Nanobody recognition of a clostridial Hpt domain

The target is an Hpt domain-containing protein from Clostridia, and the sequence shown may be just one domain of it. The site is a helical surface that mixes charged and hydrophobic side chains, and the binder is a nanobody (VHH). All structures and binding effects described here are computed estimates that only experiment could confirm.

Target sequence: MERFMGNEALLERMLKKFTQSNVQETLEEAVKNQDSKAALEASHTLKGMTANLSMSELTGLYTRQVEFLRSEDEESAFGLMEEITEEYQRMVQKILDTPW

Starting nanobody: EVQLVESGGGLVQPGGSLRLSCAASGFIFLIYDMYWVRQAPGKGLEWVATITYNGKNKYYVDSVKGRFTISRDNAKKSLYLQMNSLRAEDTAVYYCAKPKEVLGGPTRNVEDLPYRGQGTLVTVSS

Modelled complex:
Amino acid sequence: MERFMGNEALLERMLKKFTQSNVQETLEEAVKNQDSKAALEASHTLKGMTANLSMSELTGLYTRQVEFLRSEDEESAFGLMEEITEEYQRMVQKILDTPW
Amino acid sequence: EVQLVESGGGLVQPGGSLRLSCAASGFIFLIYDMYWVRQAPGKGLEWVATITYNGKNKYYVDSVKGRFTISRDNAKKSLYLQMNSLRAEDTAVYYCAKPKEVLGGPTRNVEDLPYRGQGTLVTVSS
């Protein structure tokens, strides 16, 4: 629609791609299976994705989860999942509700 | 909404001890570095102590090193300050404080700590 080369069109594409990503499902499945290696890989990917999109609350959550996993504190890392899932769903819904 | 509720202040003689508590709610306590700041009568806010989100690193203003110990209990969403060998110059209102953002590392600048409770008064007097 917008024919100009503005950052808005690029941002819209990146945010829509984020809502279609399966990496959060991968993280949730890794945690369900208590697979710390898979959880670390997924969480680290989500940290990078959300940082690139300036989603600072999600980035903070994933950053702390990665740090807990690297320090072998699985209880704290997996204990973040309720907050992560809630914030993730809130952000996805916010993106879907945004008029472009 | 961020809520921080400090308690444990009181009147104590020089050399005495007090333990301050802070109950936190309305944010994900586990991921934030947490702080104590204080305001002496007629003075501005002063940073006192910092504890990192995981409790592994603790920092203190020089005037309280060796006398004060910051701690946290992430399961109880609580922050503590054990104050020993109290001196008259420790008289202040003490505030539990939270930074705006999760990341950015520990700070000693009170202007980076906009969320504070109502405070608890500590009076050290003969």
């Amino acid at each position: 629609m917008e024919r100009f080369m503005g950052n808005e069109a690029l941002l819209e594409r990146m945010l829509k791609k984020f809502t279609q990503s399966n990496v959060q499902e991968t993280l949730e499945e890794a945690v369900k299976n208590q697979d710390s290696k898979a959880a670390l890989e997924a969480s680290h990917t989500l940290k990078g994705m959300t940082a690139n999109l300036s989603m600072s609350e999600l980035t903070g959550l994933y950053t702390r989860q990665v740090e807990f996993l690297r320090s072998e504190d699985e209880e704290s890392a997996f204990g973040l999942m309720e907050e992560i899932t809630e914030e993730y769903q809130r952000m996805v819904q916010k993106i879907l509700d945004t008029p472009w | 909404e961020v809520q921080l509720v400090e308690s444990g202040g009181g009147l104590v003689q020089p050399g005495g001890s007090l333990r301050l508590s802070c109950a936190a709610s309305g944010f994900i306590f586990l991921i934030y570095d947490m702080y104590w700041v204080r305001q002496a009568p007629g003075k501005g806010l002063e940073w006192v102590a910092t504890i990192t989100y995981n409790g592994k690193n603790k920092y203190y203003v020089d005037s309280v090193k060796g006398r004060f110990t910051i701690s946290r209990d992430n399961a109880k969403k609580s922050l503590y300050l054990q104050m020993n060998s109290l001196r008259a110059e420790d008289t202040a209102v003490y505030y539990c404080a939270k930074p705006k953002e999760v990341l950015g590392g520990p700070t000693r600048n009170v202007e980076d700590l906009p969320y504070r409770g109502q405070g608890t008064l500590v009076t050290v007097s003969s």

Residues are numbered sequentially along each chain, not by an antibody scheme. In the starting binder's CDR1, Ile28, Leu30 and Ile31 lie around target Leu61 and Leu80, while Asp33 forms a salt bridge with target Arg64. CDR2 supplies Tyr53, and Val102 and Leu103 of CDR3 rest near target Gly60 and Thr63. Each round is compared with the baseline, the best design so far.

Round 1 combines Y53F, N54F and L103F. According to the prediction, the variant binds far worse than the baseline. Binder Tyr53 rests against target Arg64 and Phe68 and hydrogen-bonds to Glu67, while binder Asn54 grazes Phe68 and Leu103 meets target Thr63. The variant has no reliable pose. Losing the tyrosine hydroxyl is a plausible cause, but the edits cannot be separated.

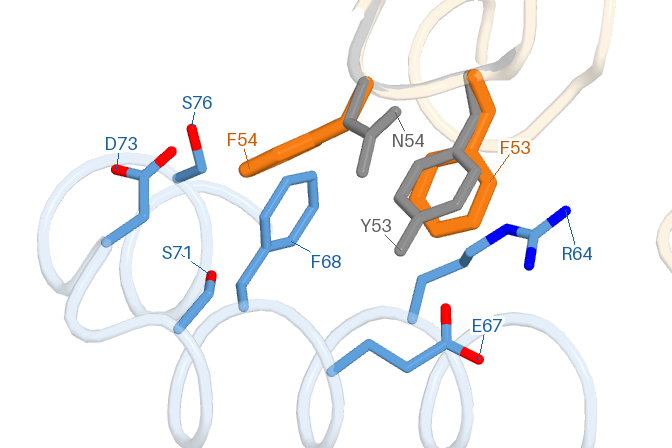
Y53F and N54F on the earlier pose near target Arg64, Glu67 and Phe68, with old side chains gray, new ones orange and target residues blue. These views use one predicted model apiece and draw its polar contacts as dashes; the text follows the consensus of the predictions, so the two can differ.

Round 2 makes Y53N alone. Per the model, it probably lowers affinity sharply, and the binder can no longer be placed with confidence. Asparagine can form hydrogen bonds, but it is presumably too short to reach target Glu67 or to cover Arg64 and Phe68 as the ring does.

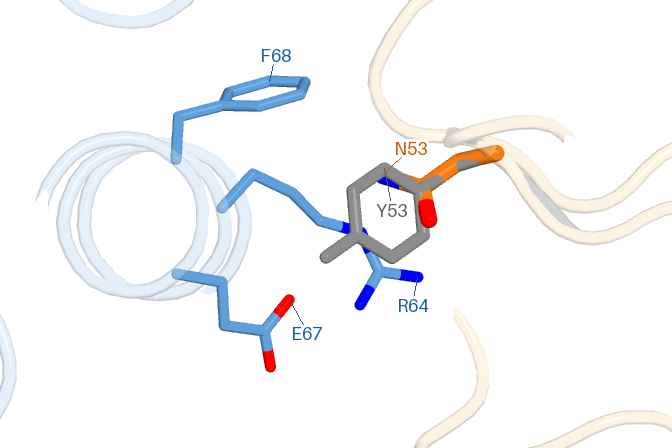
Y53N on the earlier pose, beside target Arg64, Glu67 and Phe68.

With Y53E, K56L and L103Q in round 3, the binder is expected to bind far less tightly. No dependable complex emerges. Binder Lys56 has no steady contact to lose, but Glu53 would bring a negative charge toward target Glu67, and Gln103 replaces a hydrophobic partner of target Thr63.

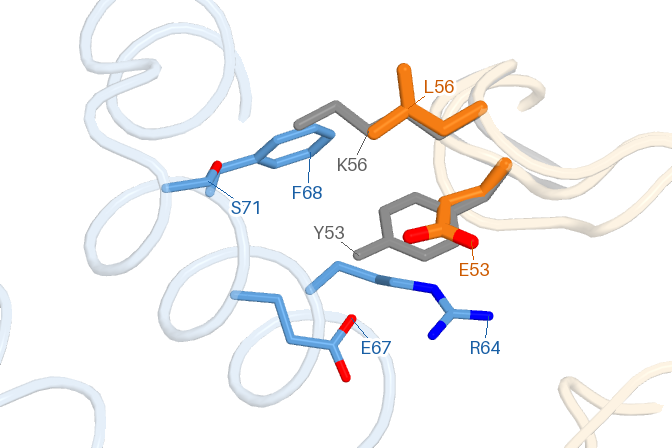
Y53E and K56L on the earlier pose, with target Arg64, Glu67 and Phe68.

In round 4, the pair D33S and Y53Q appears highly detrimental to modelled binding, and the pose becomes uncertain. Target Arg64 stands to lose both its charge partner and the ring lying against it, though the share of each edit is unknown.

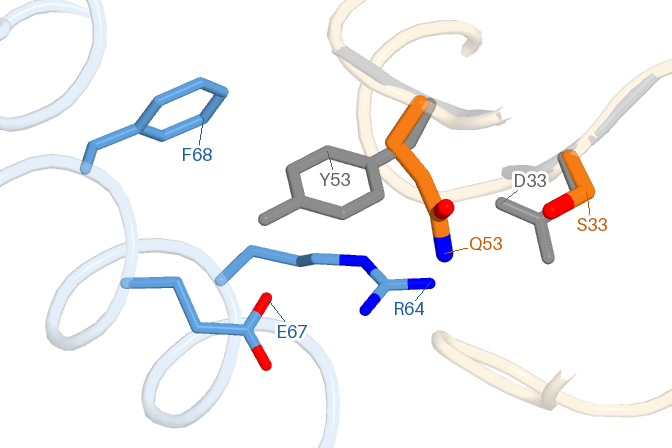
D33S and Y53Q on the earlier pose, near target Arg64, Glu67 and Phe68.

The predicted outcome of I28T, in round 5, is a gain in binding. Like isoleucine, binder Thr28 sits against target Leu61 and Glu83, but it also hydrogen-bonds to Glu83. A similarly branched side chain bearing a hydroxyl seems to suit this partly acidic patch better. I28T enters the baseline.

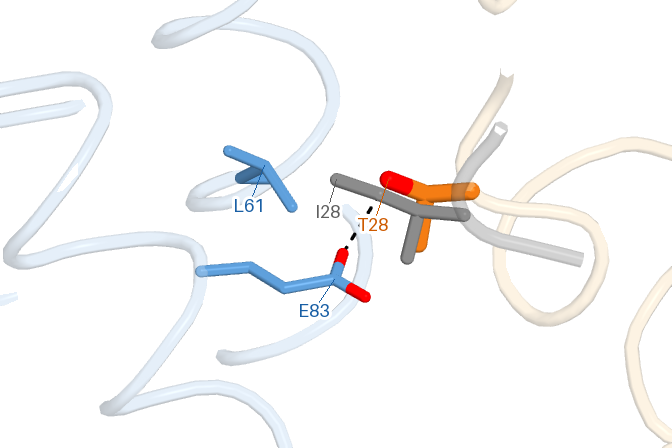
I28T beside target Leu61 and Glu83.

Round 6 pairs I31L with V102Y. The prediction has this variant binding worse than the baseline. Binder Leu31 keeps the backbone hydrogen bond to target Arg64 and the contact with Leu61, but trades packing against Arg64 and Leu80 for Gly60. Binder Tyr102 spreads beyond target Gly60 to Thr63 and Arg64, so a wider footprint at one position does not guarantee an overall gain.

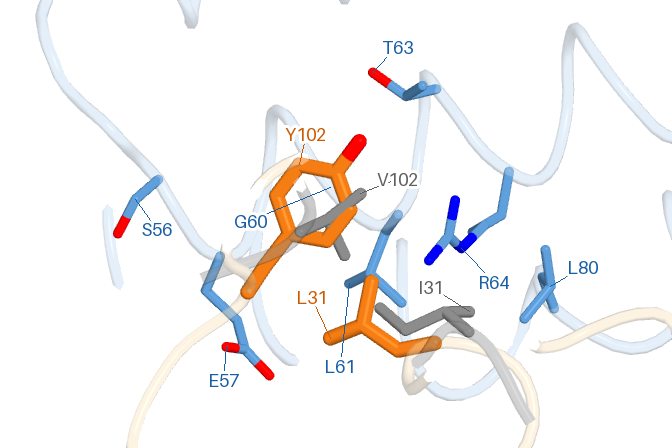
I31L and V102Y among target Gly60, Leu61, Thr63, Arg64 and Leu80.

Round 7 introduces T28Y and E101N. Per the model, they probably boost affinity. Binder Tyr28 retains target Leu61 and Glu83, extends to Glu57 and Glu87, and hydrogen-bonds to Glu87 instead of Glu83. Among the nearby shifts, binder Tyr32 gains a hydrogen bond to target Glu57. Binder Asn101 gives up the contact with target Ser56, which makes the tyrosine the likelier contributor. Both edits are carried forward.

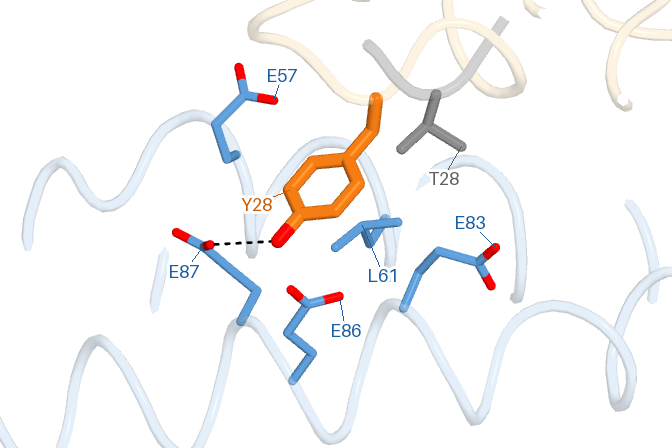
T28Y with target Glu57, Leu61, Glu83 and Glu87.

With Y28I, L30R and P114D in round 8, much looser binding is expected. Binder Ile28 falls back to target Leu61 and Glu83, losing Glu57 and Glu87. Binder Arg30 stays against target Leu80 and hydrogen-bonds to the backbone of Gly79, which evidently does not rescue the variant. Binder position 114 makes no lasting contact before or after.

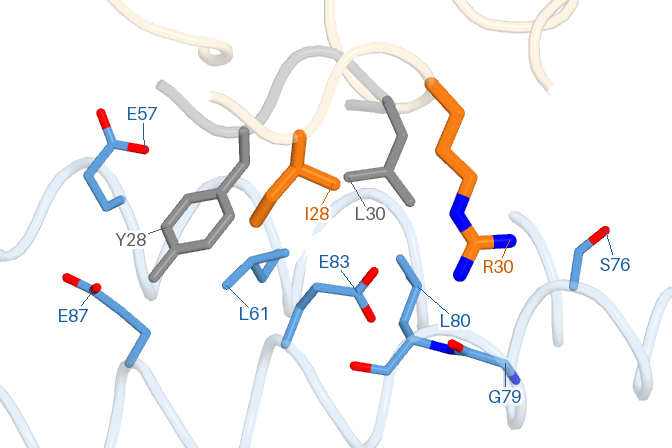
Y28I and L30R near target Leu61, Gly79, Leu80, Glu83 and Glu87.

Round 9 brings K100A, N101E and G104E, which together appear beneficial to computed binding. Where glycine made no steady contact, binder Glu104 forms a salt bridge with target Lys47 and leans on Thr63. The binder's restored Glu101 hydrogen-bonds to target Ser56, while position 100 remains out of steady contact. The long acidic side chains plausibly anchor CDR3, though no edit is isolated. All three join the baseline.

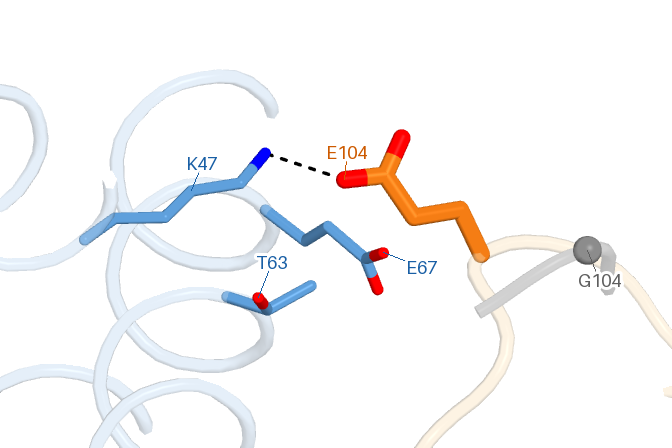
G104E with target Lys47, Thr63 and Glu67.

The computed outcome of L30F with I31L, in round 10, is a large loss of binding. Both new side chains keep their predecessors' partners, so their own contacts do not explain it. Nearby, binder Tyr32 loses target Glu57 and binder Tyr28 no longer packs against Glu87, suggesting that the altered shapes unsettle CDR1.

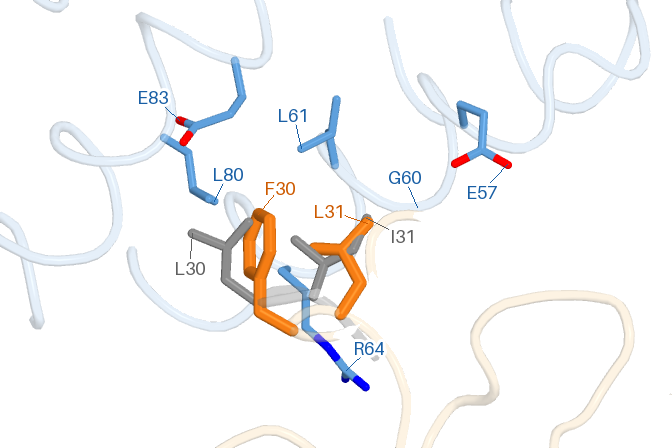
L30F and I31L near target Leu61, Arg64, Leu80 and Glu83.

Round 11 tries E101D and E104L. According to the prediction, the variant binds far worse than the baseline. Binder Asp101, one carbon shorter, loses the hydrogen bond to target Ser56. Binder Leu104 cannot pair with target Lys47 and also leaves Thr63. New contacts from binder Val102 and Leu103 apparently fail to replace these polar links.

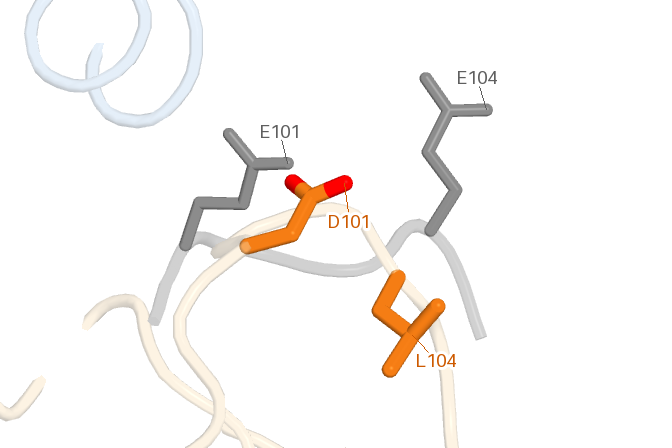
E101D and E104L, with the old binder laid onto the new pose.

Round 12 makes Y53L alone. In the model, it probably reduces affinity greatly, leaving no trustworthy pose. Leucine offers neither a flat ring for target Arg64 and Phe68 nor a hydroxyl for Glu67, so hydrophobicity alone seems insufficient here.

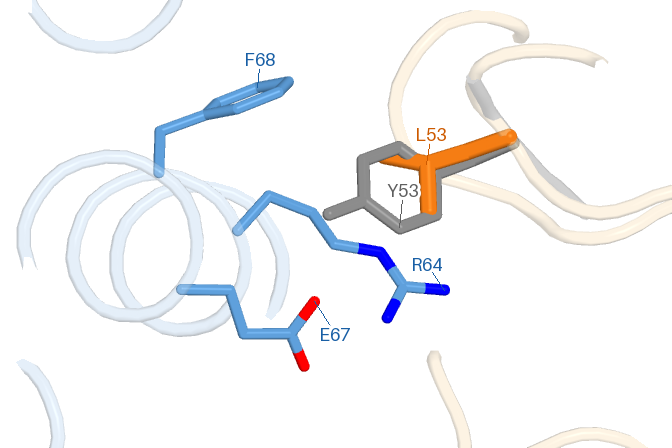
Y53L on the earlier pose, beside target Arg64, Glu67 and Phe68.

With L103F in round 13, the binder is expected to bind less tightly. Leucine and phenylalanine both merely brush target Arg64. However, binder Glu101 loses its hydrogen bond to target Ser56 as binder Val102 picks up Thr63, so the bulkier ring may act indirectly by shifting CDR3.

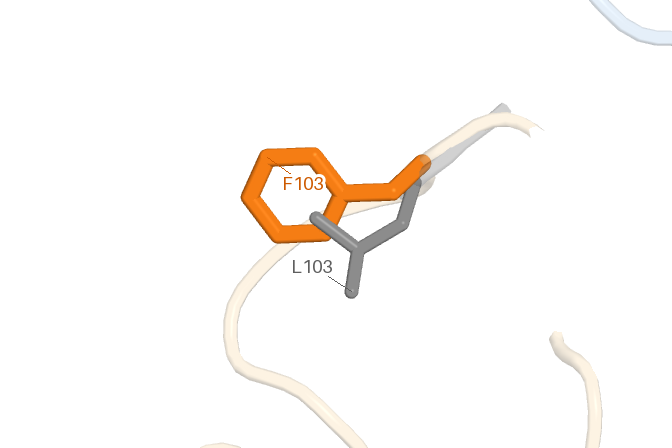
L103F, with no target residue near enough to be drawn.

In round 14, L30Y with E104V appears strongly detrimental to predicted binding. Binder Tyr30 gains a hydrogen bond to target Glu83 but leaves Leu80, and binder Val104 only skims target Lys47 and Glu67, with no salt bridge. The hydrogen bond from binder Tyr53 to Glu67 also disappears. The new polar contact seems a poor exchange for these losses.

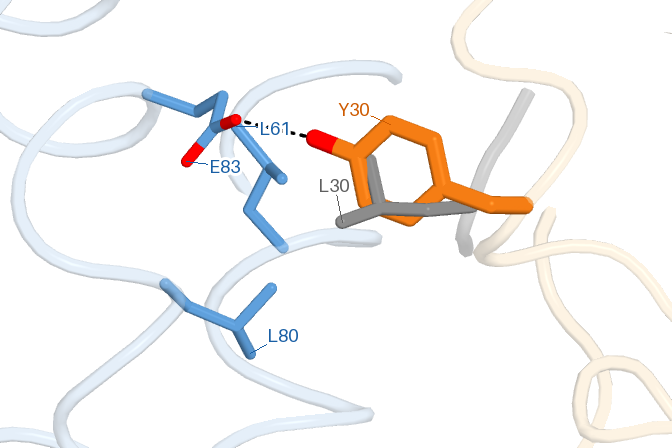
L30Y beside target Leu61, Leu80 and Glu83.

Round 15 combines Y28R, Y32P and E104D. The modelled outcome is a large loss of binding, without a credible pose. The edits remove the tyrosines that hydrogen-bond to target Glu87 and Glu57, and shorten the partner of target Lys47. Proline may also distort CDR1, but no single cause can be assigned.

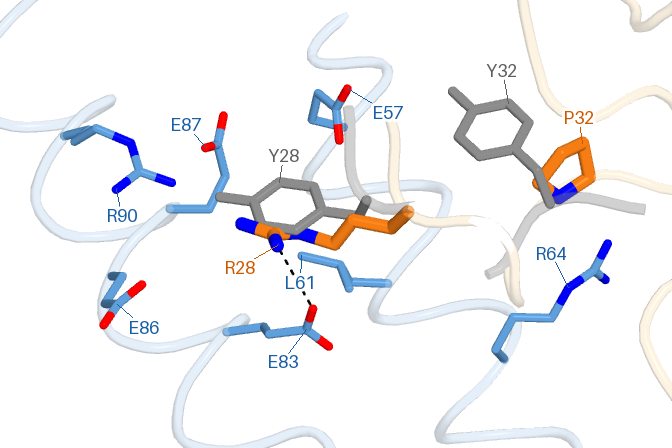
Y28R and Y32P with target Glu57, Leu61, Glu83 and Glu87.

Round 16 makes Y28T alone. The variant is predicted to bind far worse than the baseline. Binder Thr28 hydrogen-bonds to target Glu83 but misses Glu57, Leu61 and Glu87, and binder Glu104 now lies near the like charge of target Glu67. This single edit supports the value of Tyr28 suggested by round 7.

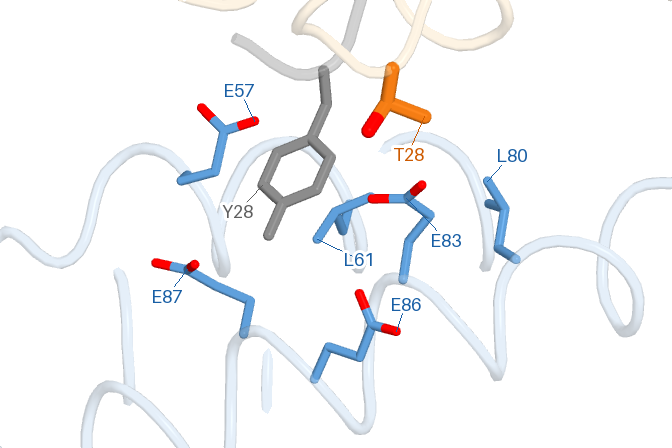
Y28T near target Glu57, Leu61, Glu83 and Glu87.

Round 17 introduces L30D, Y53F and L103N. Per the model, they probably lower affinity severely, and the binder's placement is unresolved. Binder Asp30 would put a charge beside target Leu80 and the acidic Glu83, while Phe53 lacks the hydroxyl for target Glu67. Either could matter, as could the change at the binder's lightly engaged Leu103.

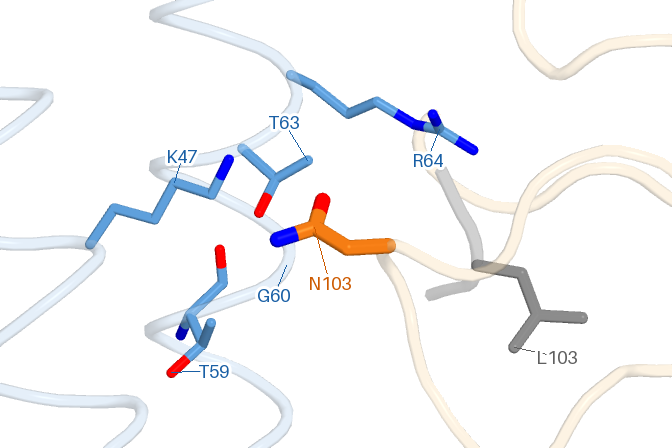
L103N on the earlier pose, near target Gly60, Thr63 and Arg64.

With Y28I and V102L in round 18, the binder is expected to hold far less tightly. Binder Leu102 meets target Gly60 just as valine does. Binder Ile28 keeps only target Leu61, and binder Tyr32 lets go of Glu57, so the visible losses are concentrated in CDR1.

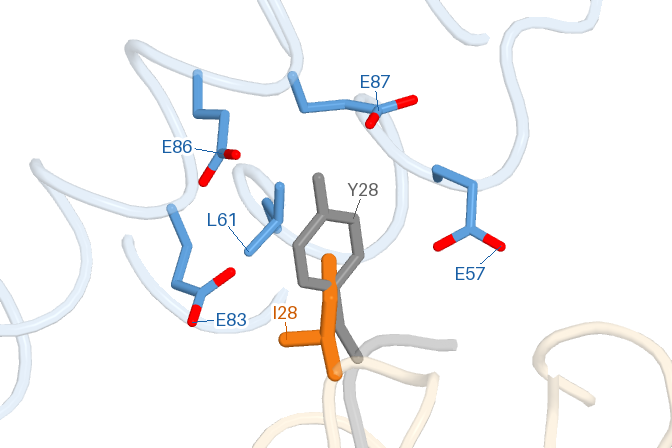
Y28I with target Glu57, Leu61, Glu83 and Glu87.

In round 19, Y28I alone appears very detrimental to computed binding. Binder Ile28 touches target Glu57 and Leu61 but loses Glu83 and Glu87, and the binder's contacts with target Leu80 and Ser56 also suffer. The edit is thus costly even without V102L, presumably because isoleucine lacks tyrosine's reach and hydroxyl.

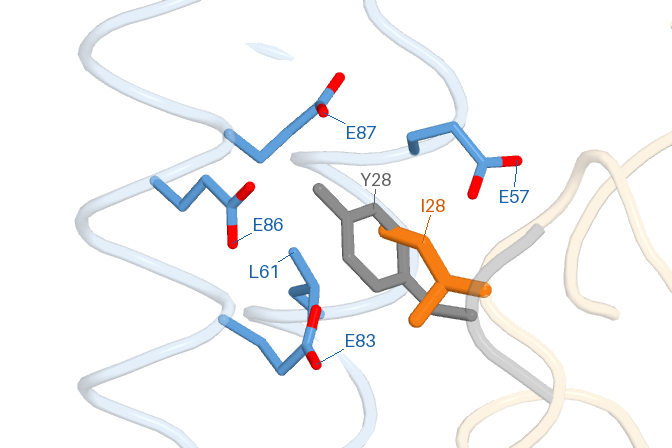
Y28I alone, beside target Glu57, Leu61, Glu83 and Glu87.

The best design overall is the round 9 variant, which differs from the start by I28Y, K100A and G104E. It is predicted to bind far better than the starting nanobody, with a confidently modelled interface.

Final nanobody: EVQLVESGGGLVQPGGSLRLSCAASGFYFLIYDMYWVRQAPGKGLEWVATITYNGKNKYYVDSVKGRFTISRDNAKKSLYLQMNSLRAEDTAVYYCAKPAEVLEGPTRNVEDLPYRGQGTLVTVSS

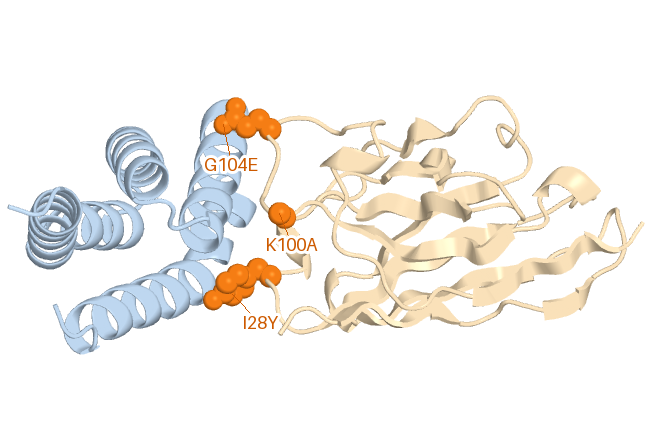
The final complex, with the target pale blue, the binder pale orange and side chains that differ from the start as orange spheres.

The predictions favor a binder with tyrosines at positions 28 and 53, each combining ring packing with a hydrogen bond to a target glutamate. Tyr28 spans target Glu57, Leu61, Glu83 and Glu87 and outranks both threonine and isoleucine. Tyr53 engages target Arg64, Glu67 and Phe68, and every variant lacking it loses a reliable pose. In CDR1, the preferred design also keeps aliphatic Leu30 and Ile31 over target Leu80 and Leu61, Tyr32 for target Glu57, and acidic Asp33 for target Arg64, although these positions are changed only alongside other edits.

In CDR3, the predictions favor glutamates at 101 and 104, reaching target Ser56 and Lys47, with compact Val102 against target Gly60, again on the evidence of combined edits. They argue against replacing Tyr28 or Tyr53, shortening or neutralizing the CDR3 glutamates, and adding aromatic bulk at binder positions 30, 102 or 103.